Target, bacterial 50S ribosomal protein L30: MANTAGSRVLRITLKRSGIGCPRYQRETLRGLGLTRLGKTTTRHDSPSLQGRLRTVRHLIEVCEHES

Starting antibody Fv, heavy and light variable domains: VH: EVKLVESEGGLVQPGSSMKFSCTASGFTSSKYWMAWVRQVPGKGLEWVANINGNGSLKDYLDSLKSRFIISRDNAKNILYLQMSSLKSEDTATYYCARTRGVNVFDYWGQGTTLTVSS VL: DIVMTQSQKFMSTSVGDRVSVTCKASQNIENFLAWYQQKPGQSPKALIYSASTRFSGVPDRFTGSGSGTDFTLTINNVQSEDLAYFCQQSLDTPLTFGGGTKLEIK

The predicted pose of the binder on its target:
Amino acid sequence: MANTAGSRVLRITLKRSGIGCPRYQRETLRGLGLTRLGKTTTRHDSPSLQGRLRTVRHLIEVCEHES
Amino acid sequence: EVKLVESEGGLVQPGSSMKFSCTASGFTSSKYWMAWVRQVPGKGLEWVANINGNGSLKDYLDSLKSRFIISRDNAKNILYLQMSSLKSEDTATYYCARTRGVNVFDYWGQGTTLTVSS
Amino acid sequence: DIVMTQSQKFMSTSVGDRVSVTCKASQNIENFLAWYQQKPGQSPKALIYSASTRFSGVPDRFTGSGSGTDFTLTINNVQSEDLAYFCQQSLDTPLTFGGGTKLEIK
């Protein structure tokens, strides 16, 4: 199903290593593709994404992009 | 008006070092991730590196990260690419580019050509 | 790494024609795809982001479509200056480009 073009888009960057973090945080980073410092991924915002971002918020930088 | 101007290219021998600069105008460069992208003659485009607004986060193509350093001077609105231990496969036109928030390059410089030849 | 494939390296066409340039991603990239144009002697220029959204100033003869792994740039009313088109996935670094499609204008 096509997503509407107006979906909010987030840029997510790993700014601190997940080394030493609990397994669920490391798995969340892996699921987001954030496998090394400076790695950047782009996702459509959603409630499920926001939940994953909260789990690792201390490790990431999030930039919003609305257009 | 957004404008990106790369420094002059050159012809160098293998093993040499080279530093490119890119002067940005028409926007607040520190608010943007910036990037270097290169184009090998007759081939497609290859992303080299990017750097966030304040310069604290950098990412590189894995094969280049031991030899290339991206940096920026926000007081002067200049982006840099320091290249060392140059090889013939580094021969390309190098573009400075501004990244948009979706990892897309909305403005490109005119390009600068590096030739590495023995 | 996400591999972007433009299977047609060259396409023959004529001024005024409609052409479709295709691009395939090695994995689902949702709609995180951009298109660039490169004219002879010039740097690339951004055309489309998010698969179908035109950058400001881009004529509406350029239309992007697709999602997931299969994407198309449709060019209506081909101009004599239309030369090369590249796709790029914008999902994850390393950011990767297709090999390009060059139009050969008759």

The site spans target strands carrying V9, R11, T13, G38 to H44, E61 and C63, together with loop residues K15, R36, L37 and E64 to S67. Antibody residues take the prefix H: or L:, while target residues have none. Numbering runs sequentially along each chain and follows no antibody scheme.

All structures and outcomes here are computed predictions, untested by experiment. Each variant is compared with its parent, the best design up to that point.

## Variant 1: H:G101D

Is binding impaired by H:G101D, in CDR-H3?

Result: No, it is predicted to be preserved. The glycine only grazes R11 and H65. Aspartate rests against H65 and hydrogen-bonds to it, and L:T93 gains a hydrogen bond to the T40 backbone, but L:Y49 loses contact with S67. These changes may roughly cancel. The starting design remains the parent.

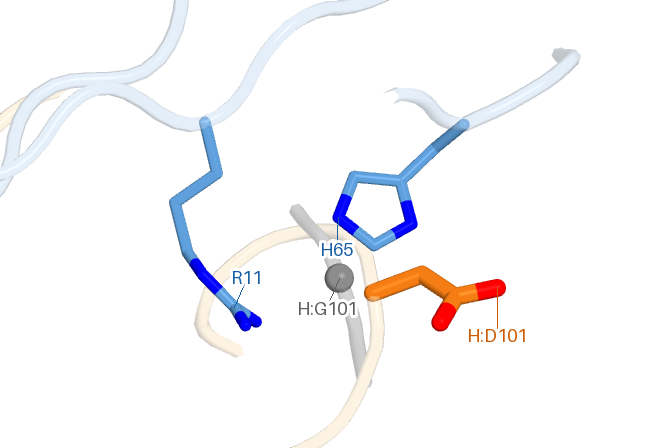
H:G101D near target R11 and H65, with the old side chain gray, the new one orange and target residues blue. Here and below, any dashes link polar atoms that lie close in one sampled model; the discussion ignores those that don't recur across predictions.

## Variant 2: H:W33K

Would dropping H:W33K, in CDR-H1, from the panel mean missing a better binder?

Result: No; predicted binding declines, so it is dropped. The tryptophan lies against R11 and T13. The lysine variant cannot be placed reliably on the target, so its contacts are unknown. A positive charge beside R11 is a plausible cause.

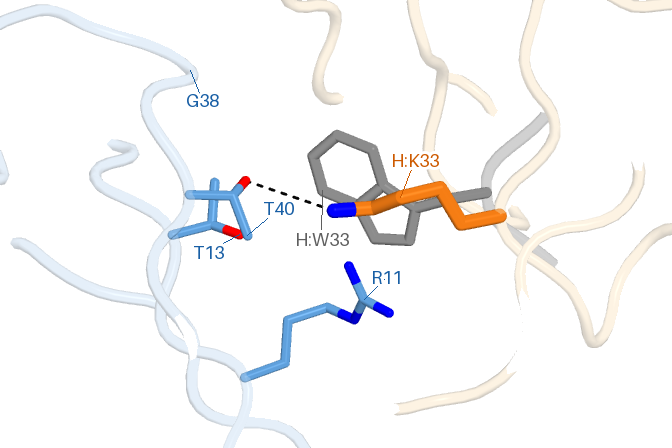
H:W33K with target R11, T13, G38 and T40.

## Variant 3: H:N103L

Might the CDR-H3 variant H:N103L be expected to bind more poorly?

Result: No; it should bind better, according to the model. Asparagine hydrogen-bonds to T42, whereas leucine packs against R11 and T40. L:T93 also gains a hydrogen bond to the T40 backbone. Arginine's stem and threonine's methyl group both offer nonpolar surface, and covering it probably repays the lost bond. This variant becomes the parent.

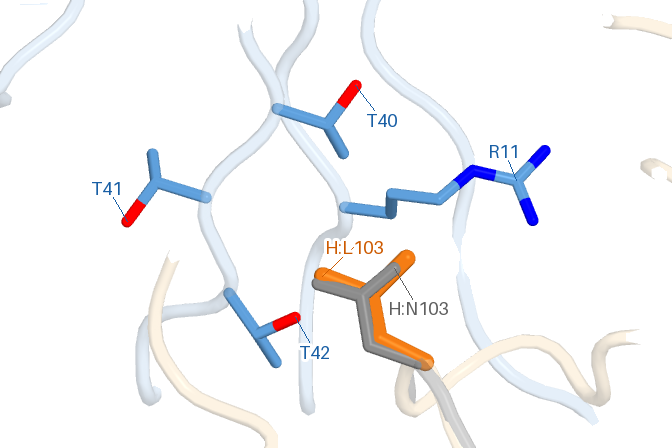
H:N103L with target R11, T40, T41 and T42.

## Variant 4: H:D59K

Does H:D59K, in CDR-H2, impair binding?

Result: Yes, predicted binding is severely impaired. The aspartate forms a salt bridge with R36 and sits against G38. No dependable binding geometry emerges with lysine, but reversing the charge presumably turns attraction to R36 into repulsion. The parent keeps H:D59.

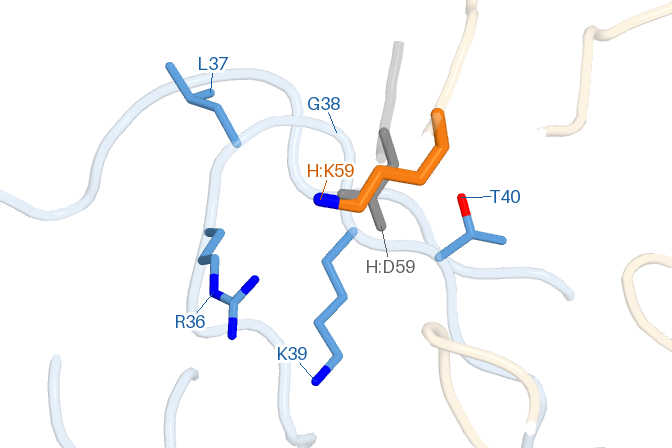
H:D59K beside target residues R36 to T40.

## Variant 5: H:T93's light-chain neighbourhood, L:T93I

Would we miss a better binder by leaving out L:T93I, in CDR-L3?

Result: No, leave it out; predicted binding falls sharply. Threonine's backbone hydrogen-bonds to K39 and T40, and its hydroxyl bonds to the T40 backbone. Isoleucine is also β-branched, but it is larger and has no hydroxyl. The variant's position on the target is uncertain, so a lost bond or crowding can only be suspected.

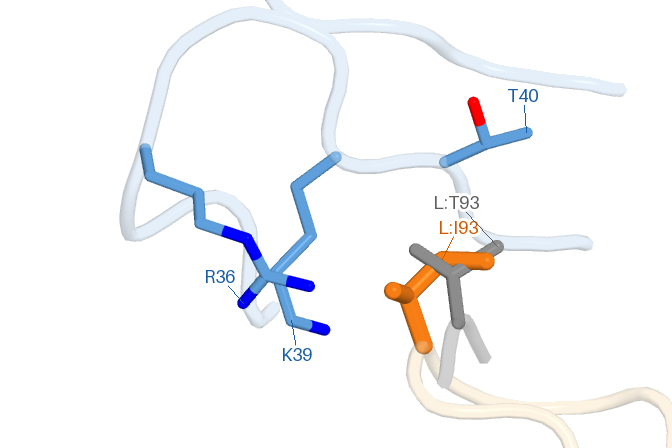
L:T93I, laid onto the earlier design's pose, with target R36, K39 and T40.

## Variant 6: H:W33M

Should we expect poorer binding from H:W33M?

Result: No; far better binding is expected. Methionine keeps tryptophan's contact with R11 and gives up T13. Nearby, H:N52 gains a hydrogen bond to E61 and H:Y32 meets S67, while L:T93 loses its backbone bond to K39.

A slimmer, flexible side chain may let the heavy-chain loops settle more favorably. Lysine is flexible too, so methionine's lack of charge probably matters. This variant becomes the parent.

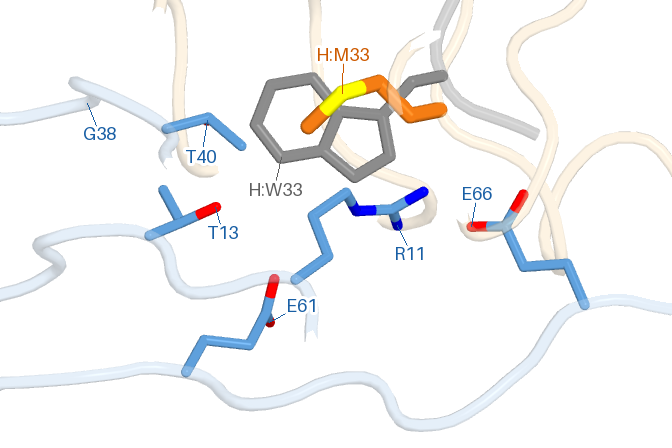
H:W33M with target R11, T13, G38, T40, E61 and E66.

## Variant 7: H:R100M

Is binding weakened by H:R100M, in CDR-H3?

Result: No, it holds steady in the model. Arginine hydrogen-bonds to R11 through its backbone, a bond that methionine can and does keep. Methionine adds packing against H65, while H:Y32 loses S67. With no clear gain, the parent stands.

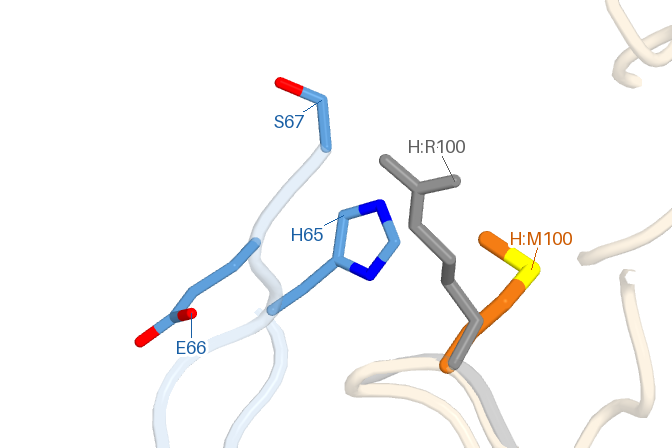
H:R100M near target H65, E66 and S67.

## Variant 8: H:D59E

Would setting H:D59E aside cost us a better binder?

Result: No; predicted binding declines steeply. Glutamate keeps the R36 salt bridge and the G38 contact, and also reaches K39 and hydrogen-bonds to the T40 backbone. H:D62 gains a salt bridge with R36 and L:T93 regains its bond to K39, while H:Y32 loses S67.

These contacts do not explain the decline. The extra methylene may fit poorly, and in any case the negative charge alone appears insufficient. H:D59 stays.

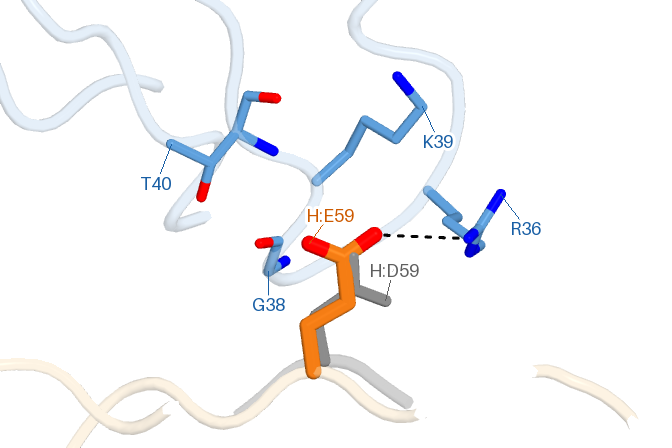
H:D59E with target R36, G38, K39 and T40.

## Variant 9: H:L57V

Might H:L57V, in CDR-H2, be expected to bind less well?

Result: No; predicted binding is similar. Leucine lies across T13, K15 and E61, and the shorter valine retains T13 and K15. H:G101 gains a backbone hydrogen bond to R11, and H:Y32 loses S67. Leucine's reach to E61 seems dispensable, but the parent is unchanged.

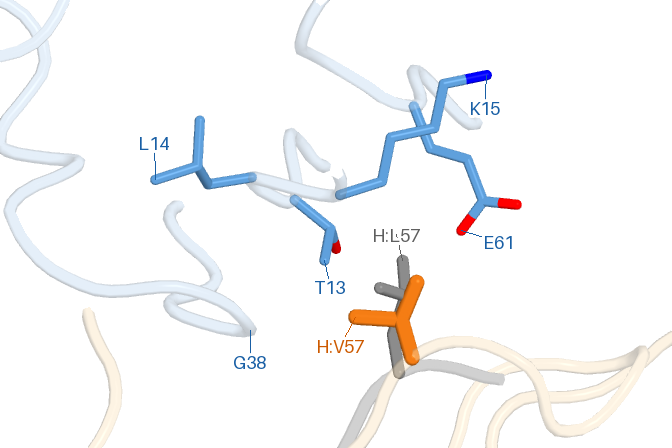
H:L57V with target T13, K15 and E61 among the surrounding residues.

## Variant 10: H:G101V

Is binding impaired by H:G101V?

Result: Not at all; it is predicted to be enhanced. In this parent, glycine merely brushes R11 and E66. Valine packs against R11, C63, E64, H65 and E66, and its backbone hydrogen-bonds to E66. H:L103 gains contact with T42 and L:L91 a backbone bond to T42, though H:Y32 loses S67.

The branched nonpolar side chain probably fills space that glycine leaves open, and it may also stiffen the loop. Aspartate, in an earlier parent, brought no such benefit. This variant becomes the parent.

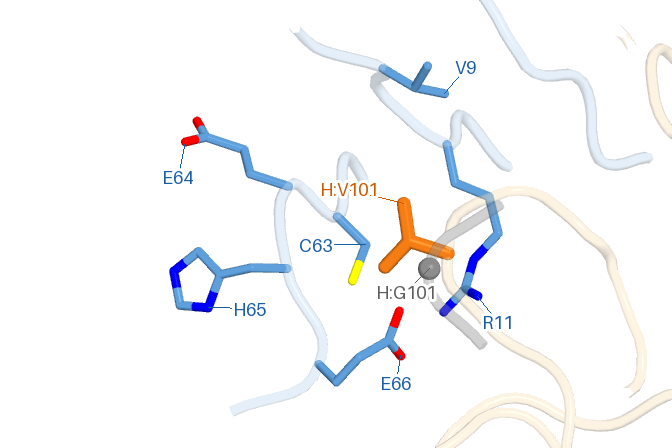
H:G101V with target V9, R11 and C63 to E66.

## Variant 11: H:Y32H

If we drop H:Y32H, in CDR-H1, do we miss a better binder?

Result: No, it is predicted to bind about the same. Tyrosine now rests on E66, whereas the smaller histidine only skims S67. Packing here against the target's C-terminal tail seems to add little. The parent keeps tyrosine.

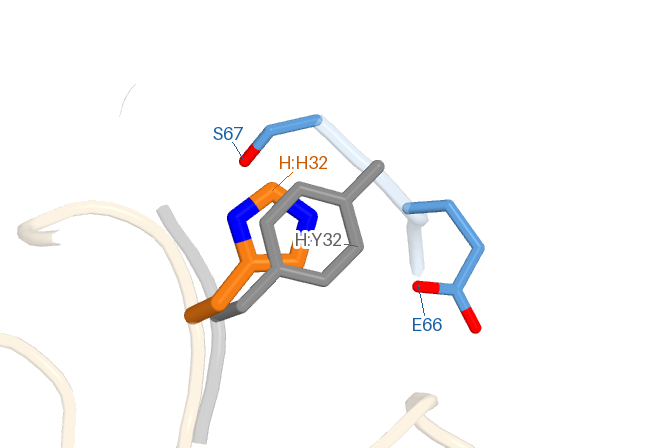
H:Y32H near target E66 and S67.

## Variant 12: H:D59K

Might H:D59K be expected to bind more poorly than the current parent?

Result: Yes, much poorer binding is expected. Lysine keeps aspartate's contact with G38 but loses the R36 salt bridge. L:T93 also loses a hydrogen bond to R36, while gaining a backbone bond to K39. This supports the idea that a positive charge disrupts the polar network around R36. H:D59 is retained.

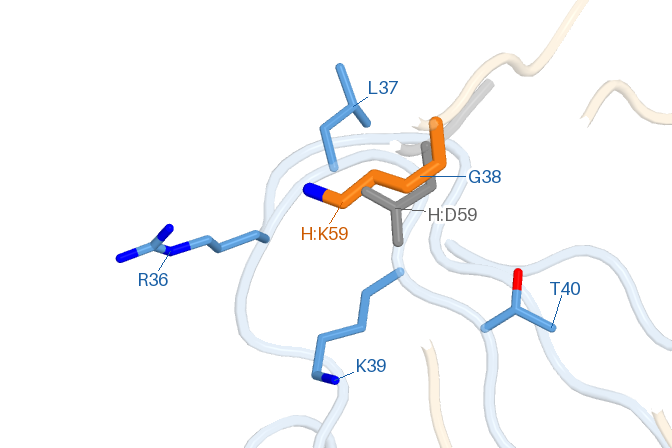
H:D59K in the current parent, with target residues R36 to T40.

## Variant 13: H:R100M

Does H:R100M impair binding in the current parent?

Result: No, predicted binding is preserved. Here arginine lies against E66 and forms a salt bridge with it. Methionine gives up both interactions and keeps only the backbone bond to R11. A salt bridge to a potentially mobile tail may be worth little, in contrast to the one at R36. The parent stands.

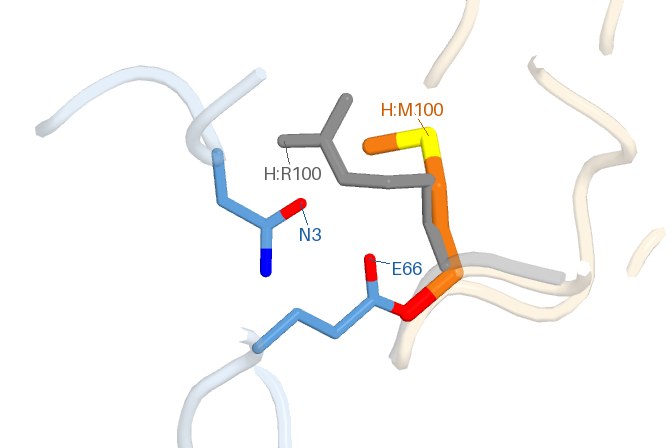
H:R100M with target N3 and E66.

## Variant 14: L:E30I

Would omitting L:E30I, in CDR-L1, mean overlooking a better binder?

Result: No, the model has it binding about equally well. Glutamate and isoleucine each make only glancing contact with H44. The position probably lies too far out on the rim for charge or hydrophobicity to matter much. L:E30 stays.

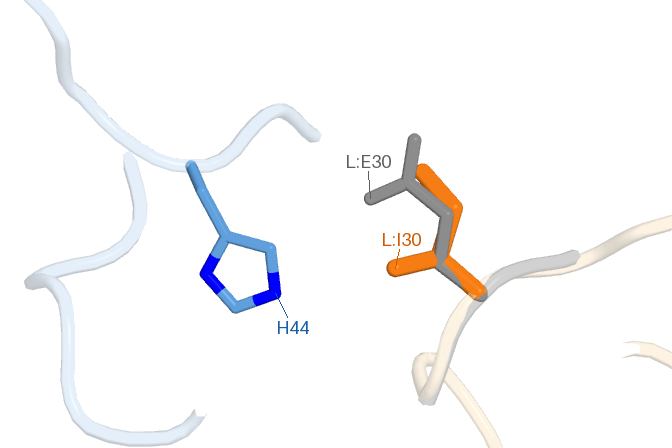
L:E30I near target H44.

## Variant 15: L:F32L

Is poorer binding to be expected from L:F32L, in CDR-L1?

Result: No; similar binding is expected. Phenylalanine covers V9, T42, R43 and H44, while leucine just skirts V9, T42 and H44. The contacts leave it unclear why losing this much packing costs so little. The mutation is not carried forward.

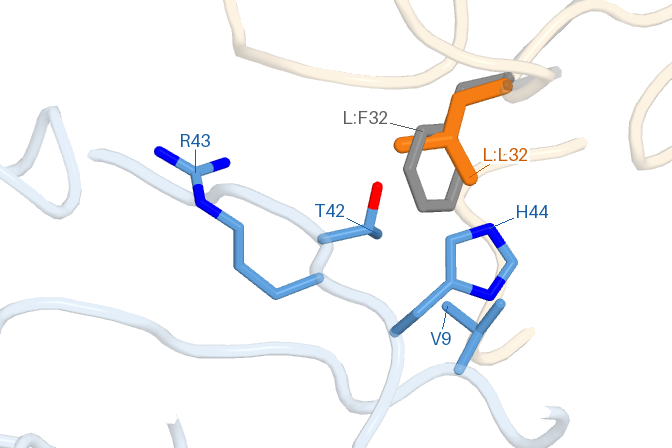
L:F32L with target V9, T42, R43 and H44.

## Variant 16: H:K58R

Is binding harmed by H:K58R, in CDR-H2?

Result: No, it is maintained in the prediction. Lysine and arginine both come only marginally close to L37 and G38. The swap keeps the charge and adds no interaction, which fits the outcome. The parent is unchanged.

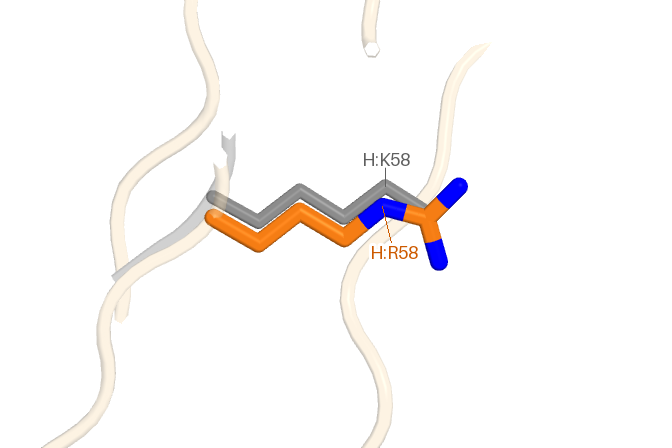
H:K58R, with no target residue close enough to be drawn.

## Variant 17: H:L103V

Would we lose a better binder by dropping H:L103V?

Result: No, drop it; predicted binding declines. Leucine spans R11, T40, T41 and T42, but valine reaches only R11. Since leucine also outperforms asparagine, this position appears to need both a nonpolar surface and enough length to reach the threonines.

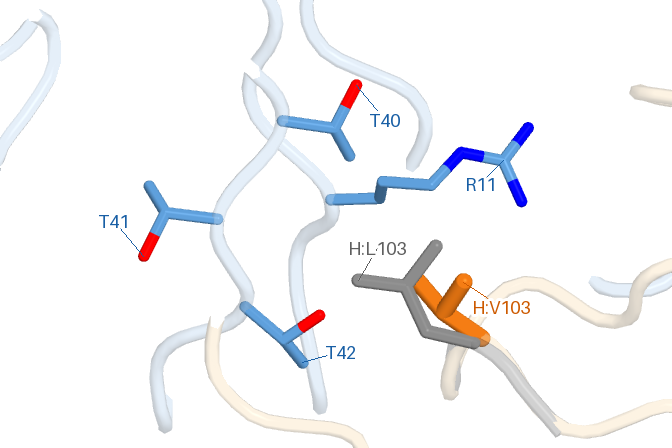
H:L103V with target R11, T40, T41 and T42.

## Variant 18: H:V101S

Might the H:V101S variant be expected to bind the target more poorly?

Result: Yes, poorer binding is expected. Valine's close packing on R11 and C63 to E66 fades to light contact with serine, and the backbone bond to E66 disappears. Together with glycine and aspartate, this suggests that nonpolar bulk is what helps here. The parent keeps valine.

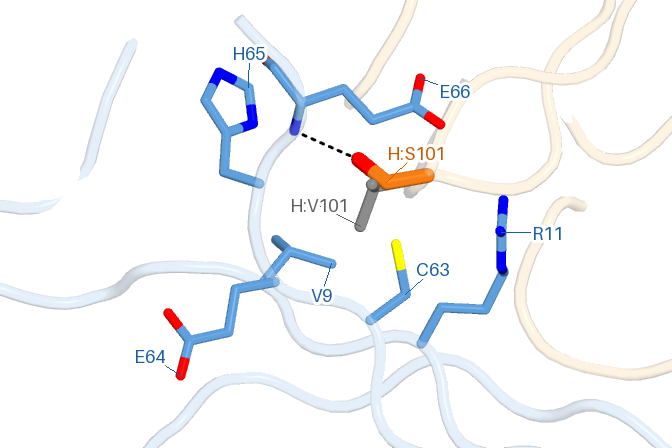
H:V101S with target V9, R11 and C63 to E66.

## The final design

The best design overall is variant 10, which carries H:W33M, H:G101V and H:N103L. It is predicted to bind far better than the starting antibody, and its interface is modelled with confidence.

Final sequence: VH: EVKLVESEGGLVQPGSSMKFSCTASGFTSSKYMMAWVRQVPGKGLEWVANINGNGSLKDYLDSLKSRFIISRDNAKNILYLQMSSLKSEDTATYYCARTRVVLVFDYWGQGTTLTVSS VL: DIVMTQSQKFMSTSVGDRVSVTCKASQNIENFLAWYQQKPGQSPKALIYSASTRFSGVPDRFTGSGSGTDFTLTINNVQSEDLAYFCQQSLDTPLTFGGGTKLEIK

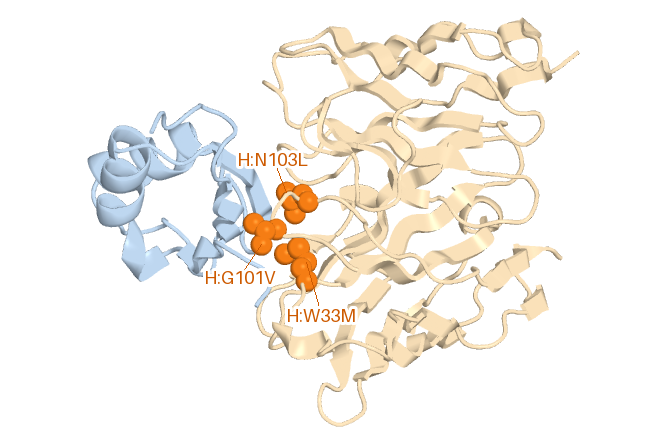
The whole final complex, with the target pale blue, the antibody pale orange and the side chains that differ from the start as orange spheres.

## What this target wants

The predictions favor uncharged, nonpolar side chains of suitable size around R11. That means methionine at H:33, valine at H:101 to pack against C63 to E66, and leucine at H:103 to reach T40 to T42.

Around R36 and T40 they favor specific polar residues: aspartate at H:59 for the salt bridge, and threonine at L:93 for its hydrogen bonds. CDR-L3 also pairs with the target strand through backbone hydrogen bonds, and L:D92 forms a salt bridge with R43, although no variant tests that residue.

The substitutions tried at H:32, H:57, H:58, H:100, L:30 and L:32 leave predicted binding much the same, so these positions seem more forgiving. The predictions argue against lysine at H:33 or H:59, even the conservative glutamate at H:59, isoleucine at L:93, and smaller side chains at H:101 or H:103.